The starting design is a 63-residue minibinder that sits against a putative quinol monooxygenase from Microbacteriaceae, pairing its third strand with a strand of the target and resting its second helix alongside. All structures and binding effects described here are computed predictions, not experimental measurements.

Target sequence: MNDDPVAAGQAPVDLIARIRAGRGHEESVAGLLAEYGQHVSRSPGTLRFEVYRDADDSSRFVVLERYADQAAFEHHLADPANAEFNGAIAGMVTGASELQFLRS

Starting binder sequence: SNSDEKYYLVKDYESDETYFMPEDELDSVLEENGIDEKNALIVLIINADESPYYEPLAKYGVY

The binder's strand, L41 to I46, runs along target residues A96 to F101, and binder I42, L44 and I46 form backbone hydrogen bonds with target S97, L99 and F101. On the binder's helix, P52, Y53, P56, L57 and Y60 cover a surface that includes target Q70, F73, E74, L77 and F101. The binder's C-terminal Y63 reaches into a largely hydrophobic pocket around target A17, I19, F85, I89 and L99, while binder loop residue Y13 lies against target G87 and A90.

Each mutant is made from the reference, meaning the best design so far, and is compared with it. Mutations always refer to the binder, and the first reference is the starting design.

With I45→M, predicted affinity decreases. In the middle of the paired strand, isoleucine packs against target L99 and F101, whereas methionine only grazes L99. A branched, strand-favoring side chain probably fills this spot better than a longer, flexible one, although both are hydrophobic. The reference keeps I45.

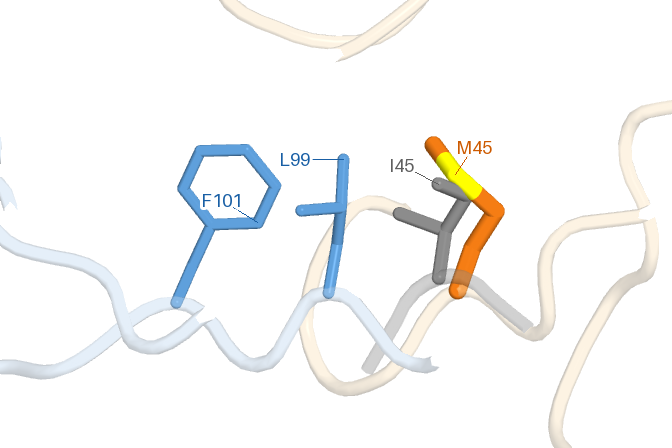
I45→M beside target L99 and F101, with the old side chain in gray, the new one in orange and the target's residues in blue. In every panel, a dashed line is a polar contact in that particular model; the text goes by what most predictions agree on, which may be fewer bonds.

The double mutant I42→Y/N47→Q comes out behind in the prediction. Tyrosine preserves the strand's contact with target A96 and its backbone pairing with target S97. In the following loop, glutamine still touches target F101 but lacks the hydrogen bond that asparagine makes to that residue's backbone. Binder Y13 also loses its hydrogen bonds to the backbone of target N86 and G87. These polar losses may contribute, but the cost cannot be assigned to either mutation, and neither is kept.

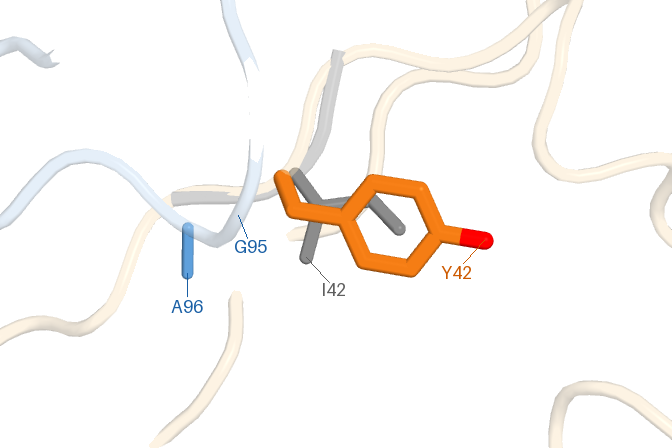
I42→Y with target G95 and A96.

L41→K is predicted to diminish binding. Leucine, at the start of the binder's strand, lies against target N86 and A90. Lysine replaces that packing with a hydrogen bond to N86, and binder Y13 loses its hydrogen bonds and its contact with target G87. The new polar interaction seems a poor trade for nonpolar coverage of this target helix, and L41 stays.

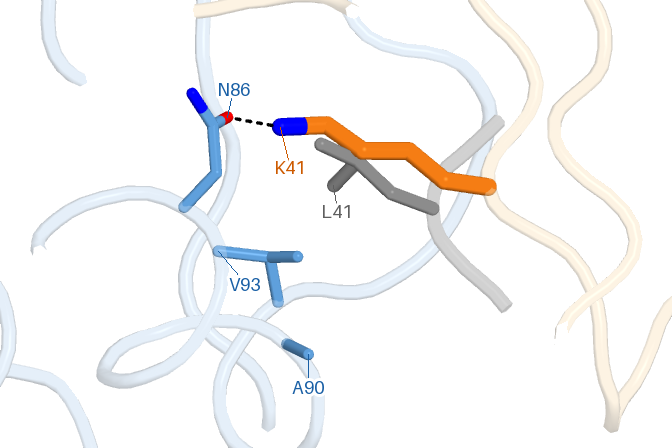
L41→K near target N86, A90 and V93.

For Y53→N/Y60→F, the predicted effect is neutral. Both positions are on the binder's helix. Phenylalanine at 60 covers target L77 and A78 as tyrosine does, so that contact appears not to need the hydroxyl. Asparagine at 53 gives up the ring's packing against target V13, F73 and F101 and finds no lasting partner. Either that packing contributes little overall or the two mutations offset each other. The reference is unchanged.

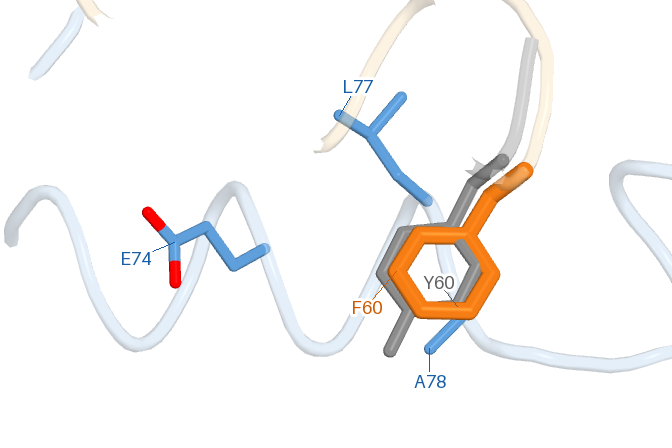
Y60→F alongside target E74, L77 and A78.

Y13→W has a negative predicted effect. The larger ring in this binder loop lies against target N86, G87 and A90, but does not reproduce tyrosine's hydrogen bonds to the target backbone. Packing also thins along the strand, where binder L41, V43 and I45 lose contact with target A90, E98 and L99, respectively. The extra bulk may disturb how the strand sits, and the mutation is dropped.

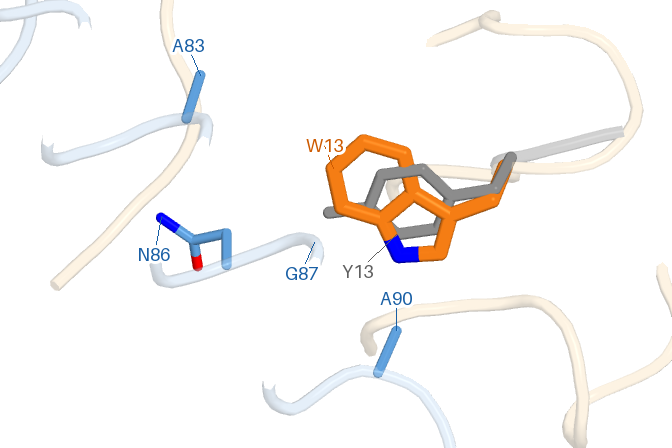
Y13→W with target A83, N86, G87 and A90.

Predicted affinity decreases with Y53→F. Without its hydroxyl, the ring keeps contact with target F73 but loses target V13 and F101, and binder A48 comes away from F101 as well. A chemically conservative mutation can evidently change how a ring is seated in the model. Lost packing is an incomplete explanation, however, because the mutant carrying asparagine here loses more and holds level. Tyrosine remains in the reference.

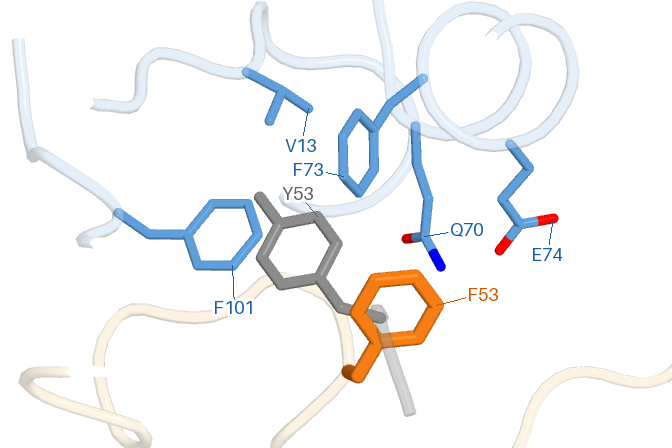
Y53→F among target V13, Q70, F73, E74 and F101.

Y53→T, at the same position, leaves predicted affinity about where it is. Threonine merely brushes target Q70, the aromatic packing is gone, and binder A48 again loses target F101. The contacts do not explain why this is tolerated when phenylalanine is not. One possibility is that the site prefers a side chain with a polar group, which tyrosine, asparagine and threonine all have. The starting design is still the reference.

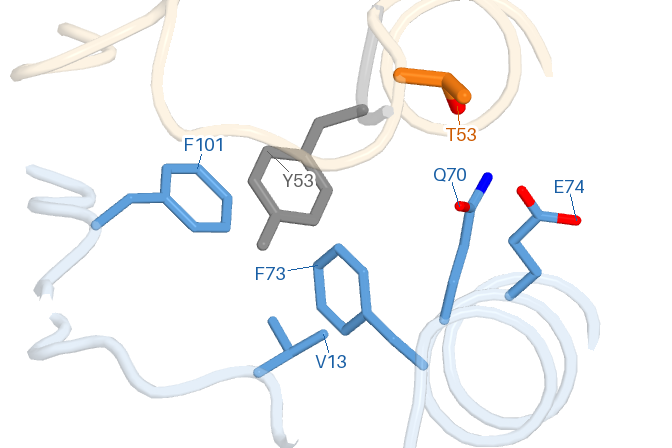
Y53→T among target V13, Q70, F73, E74 and F101.

P52→R comes out ahead in the prediction. Near the start of the binder's helix, proline touches target Q70 and hydrogen-bonds to it through the binder backbone. Arginine keeps these interactions, adds a side-chain hydrogen bond to Q70, and extends to target A8, packing against it and bonding to its backbone. Binder L57 also gains target L99. The reach and hydrogen-bond donors of arginine plausibly account for the gain. Binder Y13 loses its hydrogen bonds here too, which suggests that they are dispensable. This mutant becomes the reference.

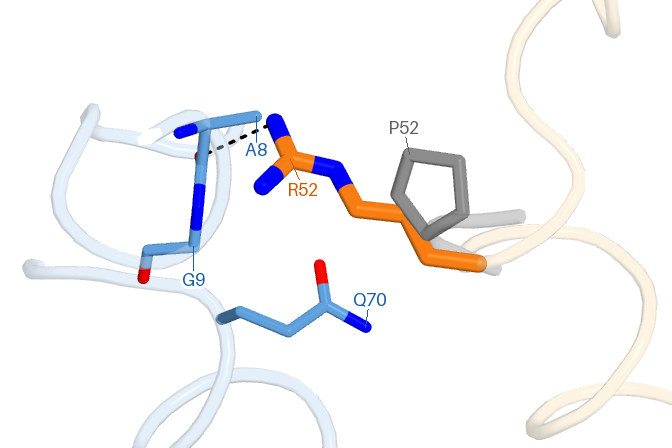
P52→R with target A8, G9 and Q70.

The predicted effect of I42→L/L44→I is negative. Exchanging these isomers on the binder's strand preserves the backbone pairing with target S97 and L99 and the packing against target A96 and E98, and isoleucine at 44 even adds a contact with A96. Nothing in the contacts accounts for the decline, though fine differences in side-chain shape might. The reference retains I42 and L44.

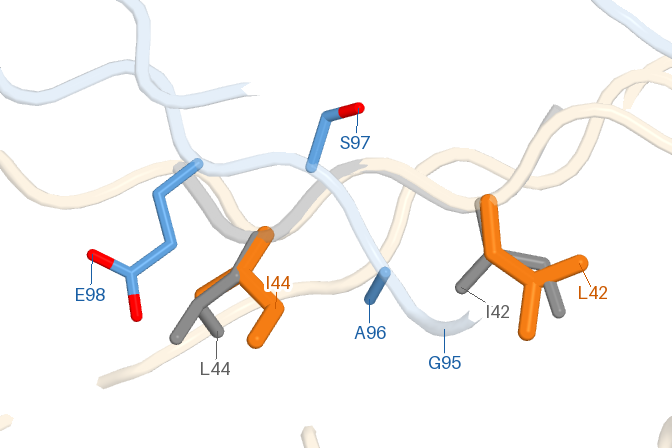
I42→L/L44→I along target G95, A96, S97 and E98.

Y63→L comes out level in the prediction. In the reference, the terminal tyrosine sits against target I19, F85, I89 and S97, with a side-chain hydrogen bond to S97 and a backbone one to target H76. Leucine loses those bonds and I89, but picks up target L99 and N86, bonding to the latter through its own backbone. Elsewhere, binder V62 loses its hydrogen bonds while binder Y13 and R52 gain bonds to the target backbone. The gains and losses appear to balance, so the pocket can accept an aliphatic residue, but the mutation is not carried forward.

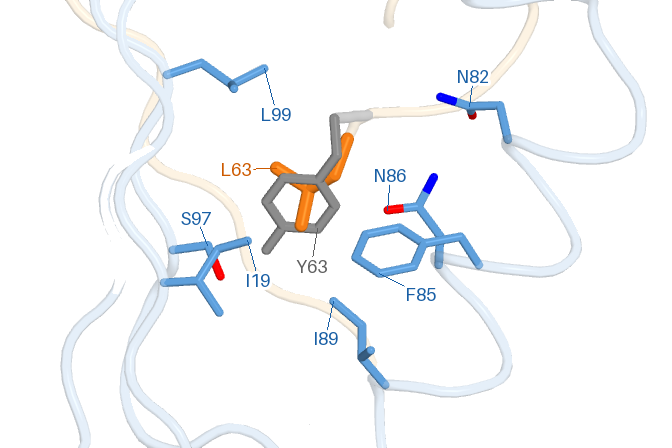
Y63→L surrounded by target I19, F85, N86, I89, S97 and L99.

With L44→G/R52→Y, predicted affinity decreases sharply. The binder can no longer be placed on the target with confidence, so there are no reliable new contacts to compare. Glycine removes the side chain that meets target E98 and probably loosens the strand where it pairs with target S97 and L99. Tyrosine replaces the arginine that links target A8 and Q70. Either mutation or both could be responsible, and both are discarded.

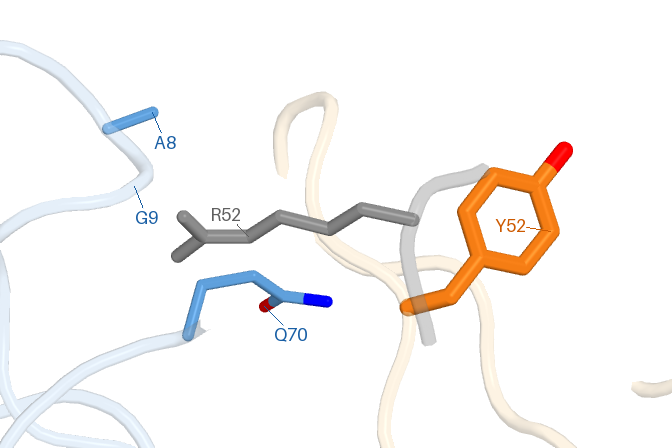
R52→Y near target A8, G9 and Q70, with the mutant laid onto the reference's pose.

N47→G is predicted to boost binding. In the current reference, this loop asparagine only skims target Q100 and F101, so there is little to lose by removing its side chain. Glycine makes faint contact with F101, and binder R52 loses its side-chain hydrogen bond to target Q70. No new contact explains the improvement, though glycine's backbone freedom may ease the turn from strand to helix. The reference now carries G47 as well as R52.

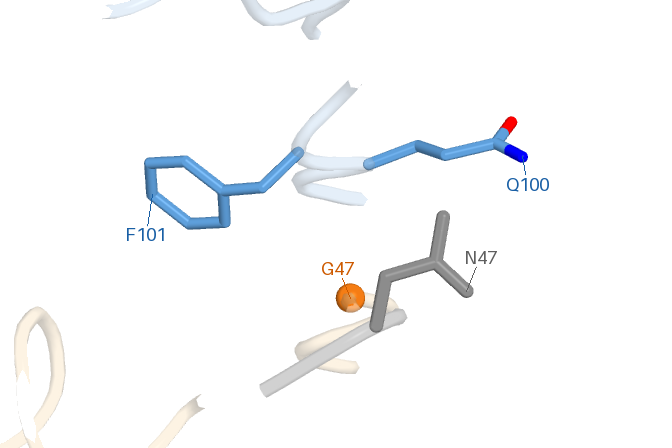
N47→G next to target Q100 and F101.

For A58→I/Y63→F, the predicted effect is positive. Position 58, on the binder's helix, has no persistent target contact as either residue. Phenylalanine at 63 gives up the hydrogen bond to target S97, keeps the existing pocket packing and the backbone bond to target H76, and adds target A17 and L99. Binder V43 regains target E98, while binder Y53 loses target F73. A fully nonpolar ring plausibly suits the pocket, but isoleucine could also help from within the binder, so the credit cannot be divided. Both mutations enter the reference.

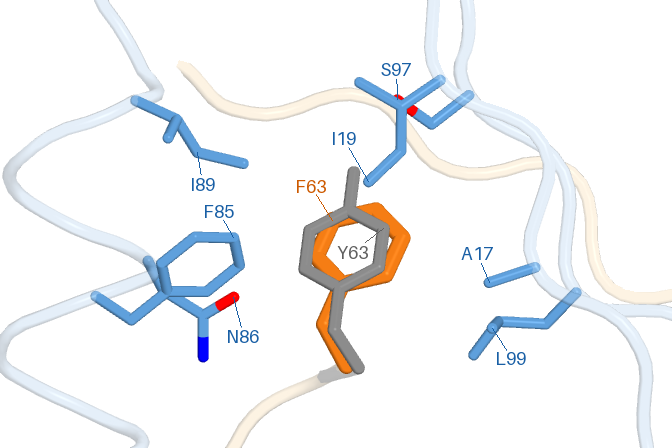
Y63→F surrounded by target A17, I19, F85, I89, S97 and L99.

Predicted affinity increases with I46→F. At the end of the binder's strand, phenylalanine has the same partners as isoleucine, lying across target E98 and Q100 while its backbone pairs with target L99 and F101. The differences appear nearby. Binder A48 exchanges its packing against F101 for a backbone hydrogen bond with it and settles against target L102 and R103, while binder L44 loses E98. The larger ring seems to favor a seating that extends the strand pairing. F46 joins the reference.

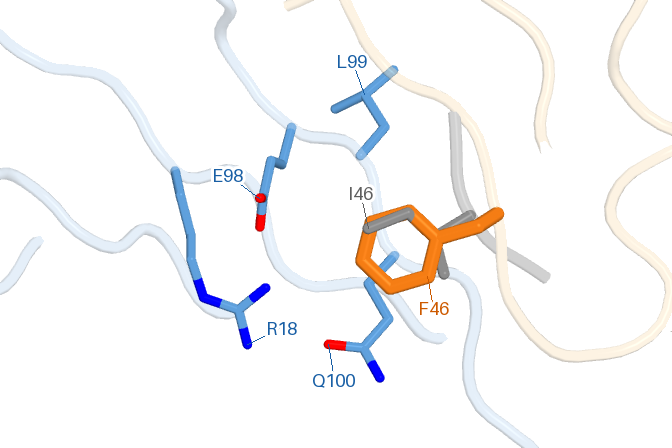
I46→F with target R18, E98, L99 and Q100.

G61→K comes out far behind in the prediction. This glycine, in the loop between the binder's helix and its C-terminus, only lightly touches target L77 and N82, and lysine makes no stable target contact. Binder E50 loses its contact with target F101, and the backbone of binder F63 gains a hydrogen bond to N82. Such modest changes do not explain so large a drop. Glycines at helix ends often adopt backbone angles that are unfavorable for other residues, and this one may be needed to steer the tail into the pocket. G61 is retained.

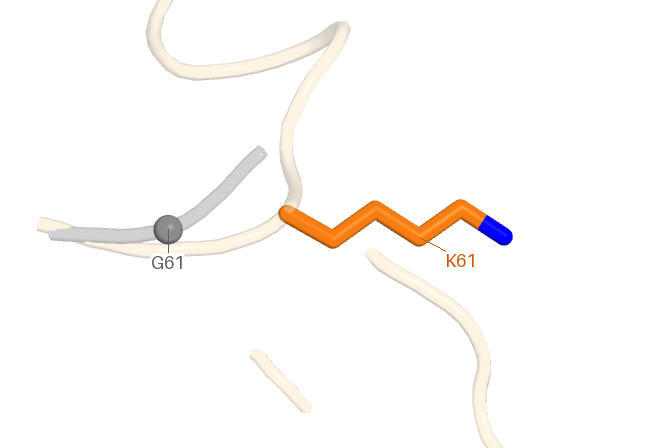
G61→K with the reference binder laid onto the mutant's pose, where no target residue is close enough to be drawn.

A48→L is predicted to diminish binding. Leucine rests against target F101, but the backbone hydrogen bond with that residue disappears, along with alanine's contacts with target L102 and R103. Binder E50 and L57 also lose target F101 and L99, respectively, although binder Y13 recovers a bond to target G87. A small side chain probably lets this loop approach closely enough for the backbones to pair, and the reference keeps A48.

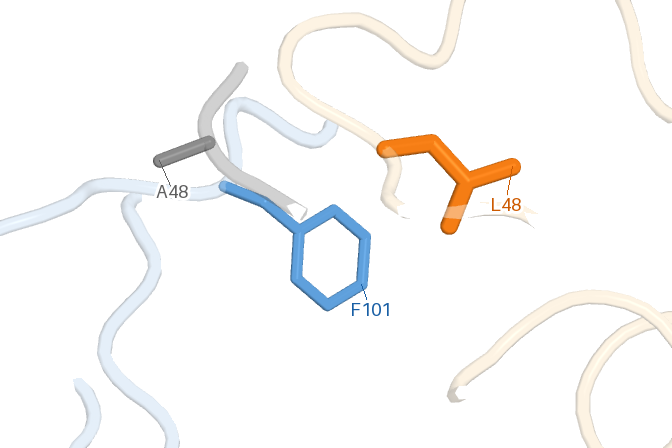
A48→L beside target F101, with the reference binder laid onto the mutant's pose.

The best design overall is I46→F/N47→G/P52→R/A58→I/Y63→F, which comes out far ahead of the starting design in the prediction and has a confidently modelled interface.

Final binder sequence: SNSDEKYYLVKDYESDETYFMPEDELDSVLEENGIDEKNALIVLIFGADESRYYEPLIKYGVF

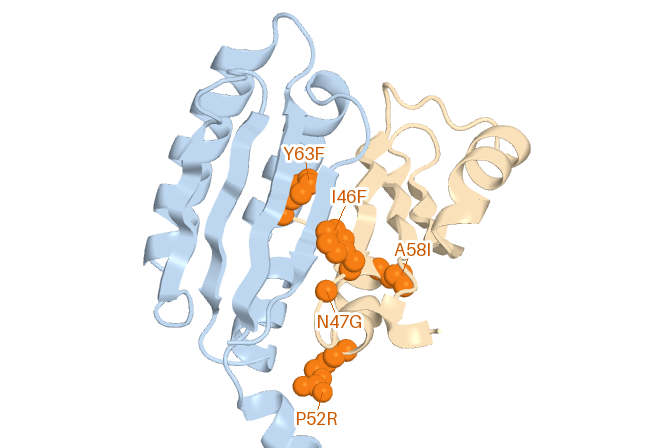
The whole final complex, with the target in pale blue, the binder in pale orange and the side chains that differ from the start as orange spheres.

Against this target, the predictions favor a binder strand that pairs with target S97, L99 and F101 through the backbones of positions 42, 44, 46 and 48. The preferred side chains along it are hydrophobic and specific in shape: leucine at 41, isoleucine at 45 and phenylalanine at 46, with I42 and L44 favored over the swapped pair. The binder's connecting loops do best with small residues, namely glycine at 47 and 61 and alanine at 48.

On the binder's helix, the predictions favor arginine at 52 beside target Q70, although its added hydrogen bonds do not persist in the final model, while binder L57 and Y60 cover target L77. Binder position 53 accepts tyrosine or a small polar residue. Position 63 suits a hydrophobic side chain for the pocket around target I19, F85 and I89, with phenylalanine, tested only together with I58, faring best.

In the binder, the predictions argue against lysine at 41, methionine at 45, phenylalanine at 53, and the bulkier tryptophan at 13 or leucine at 48. They most strongly disfavor lysine in place of G61 and the combination of glycine at 44 with tyrosine at 52.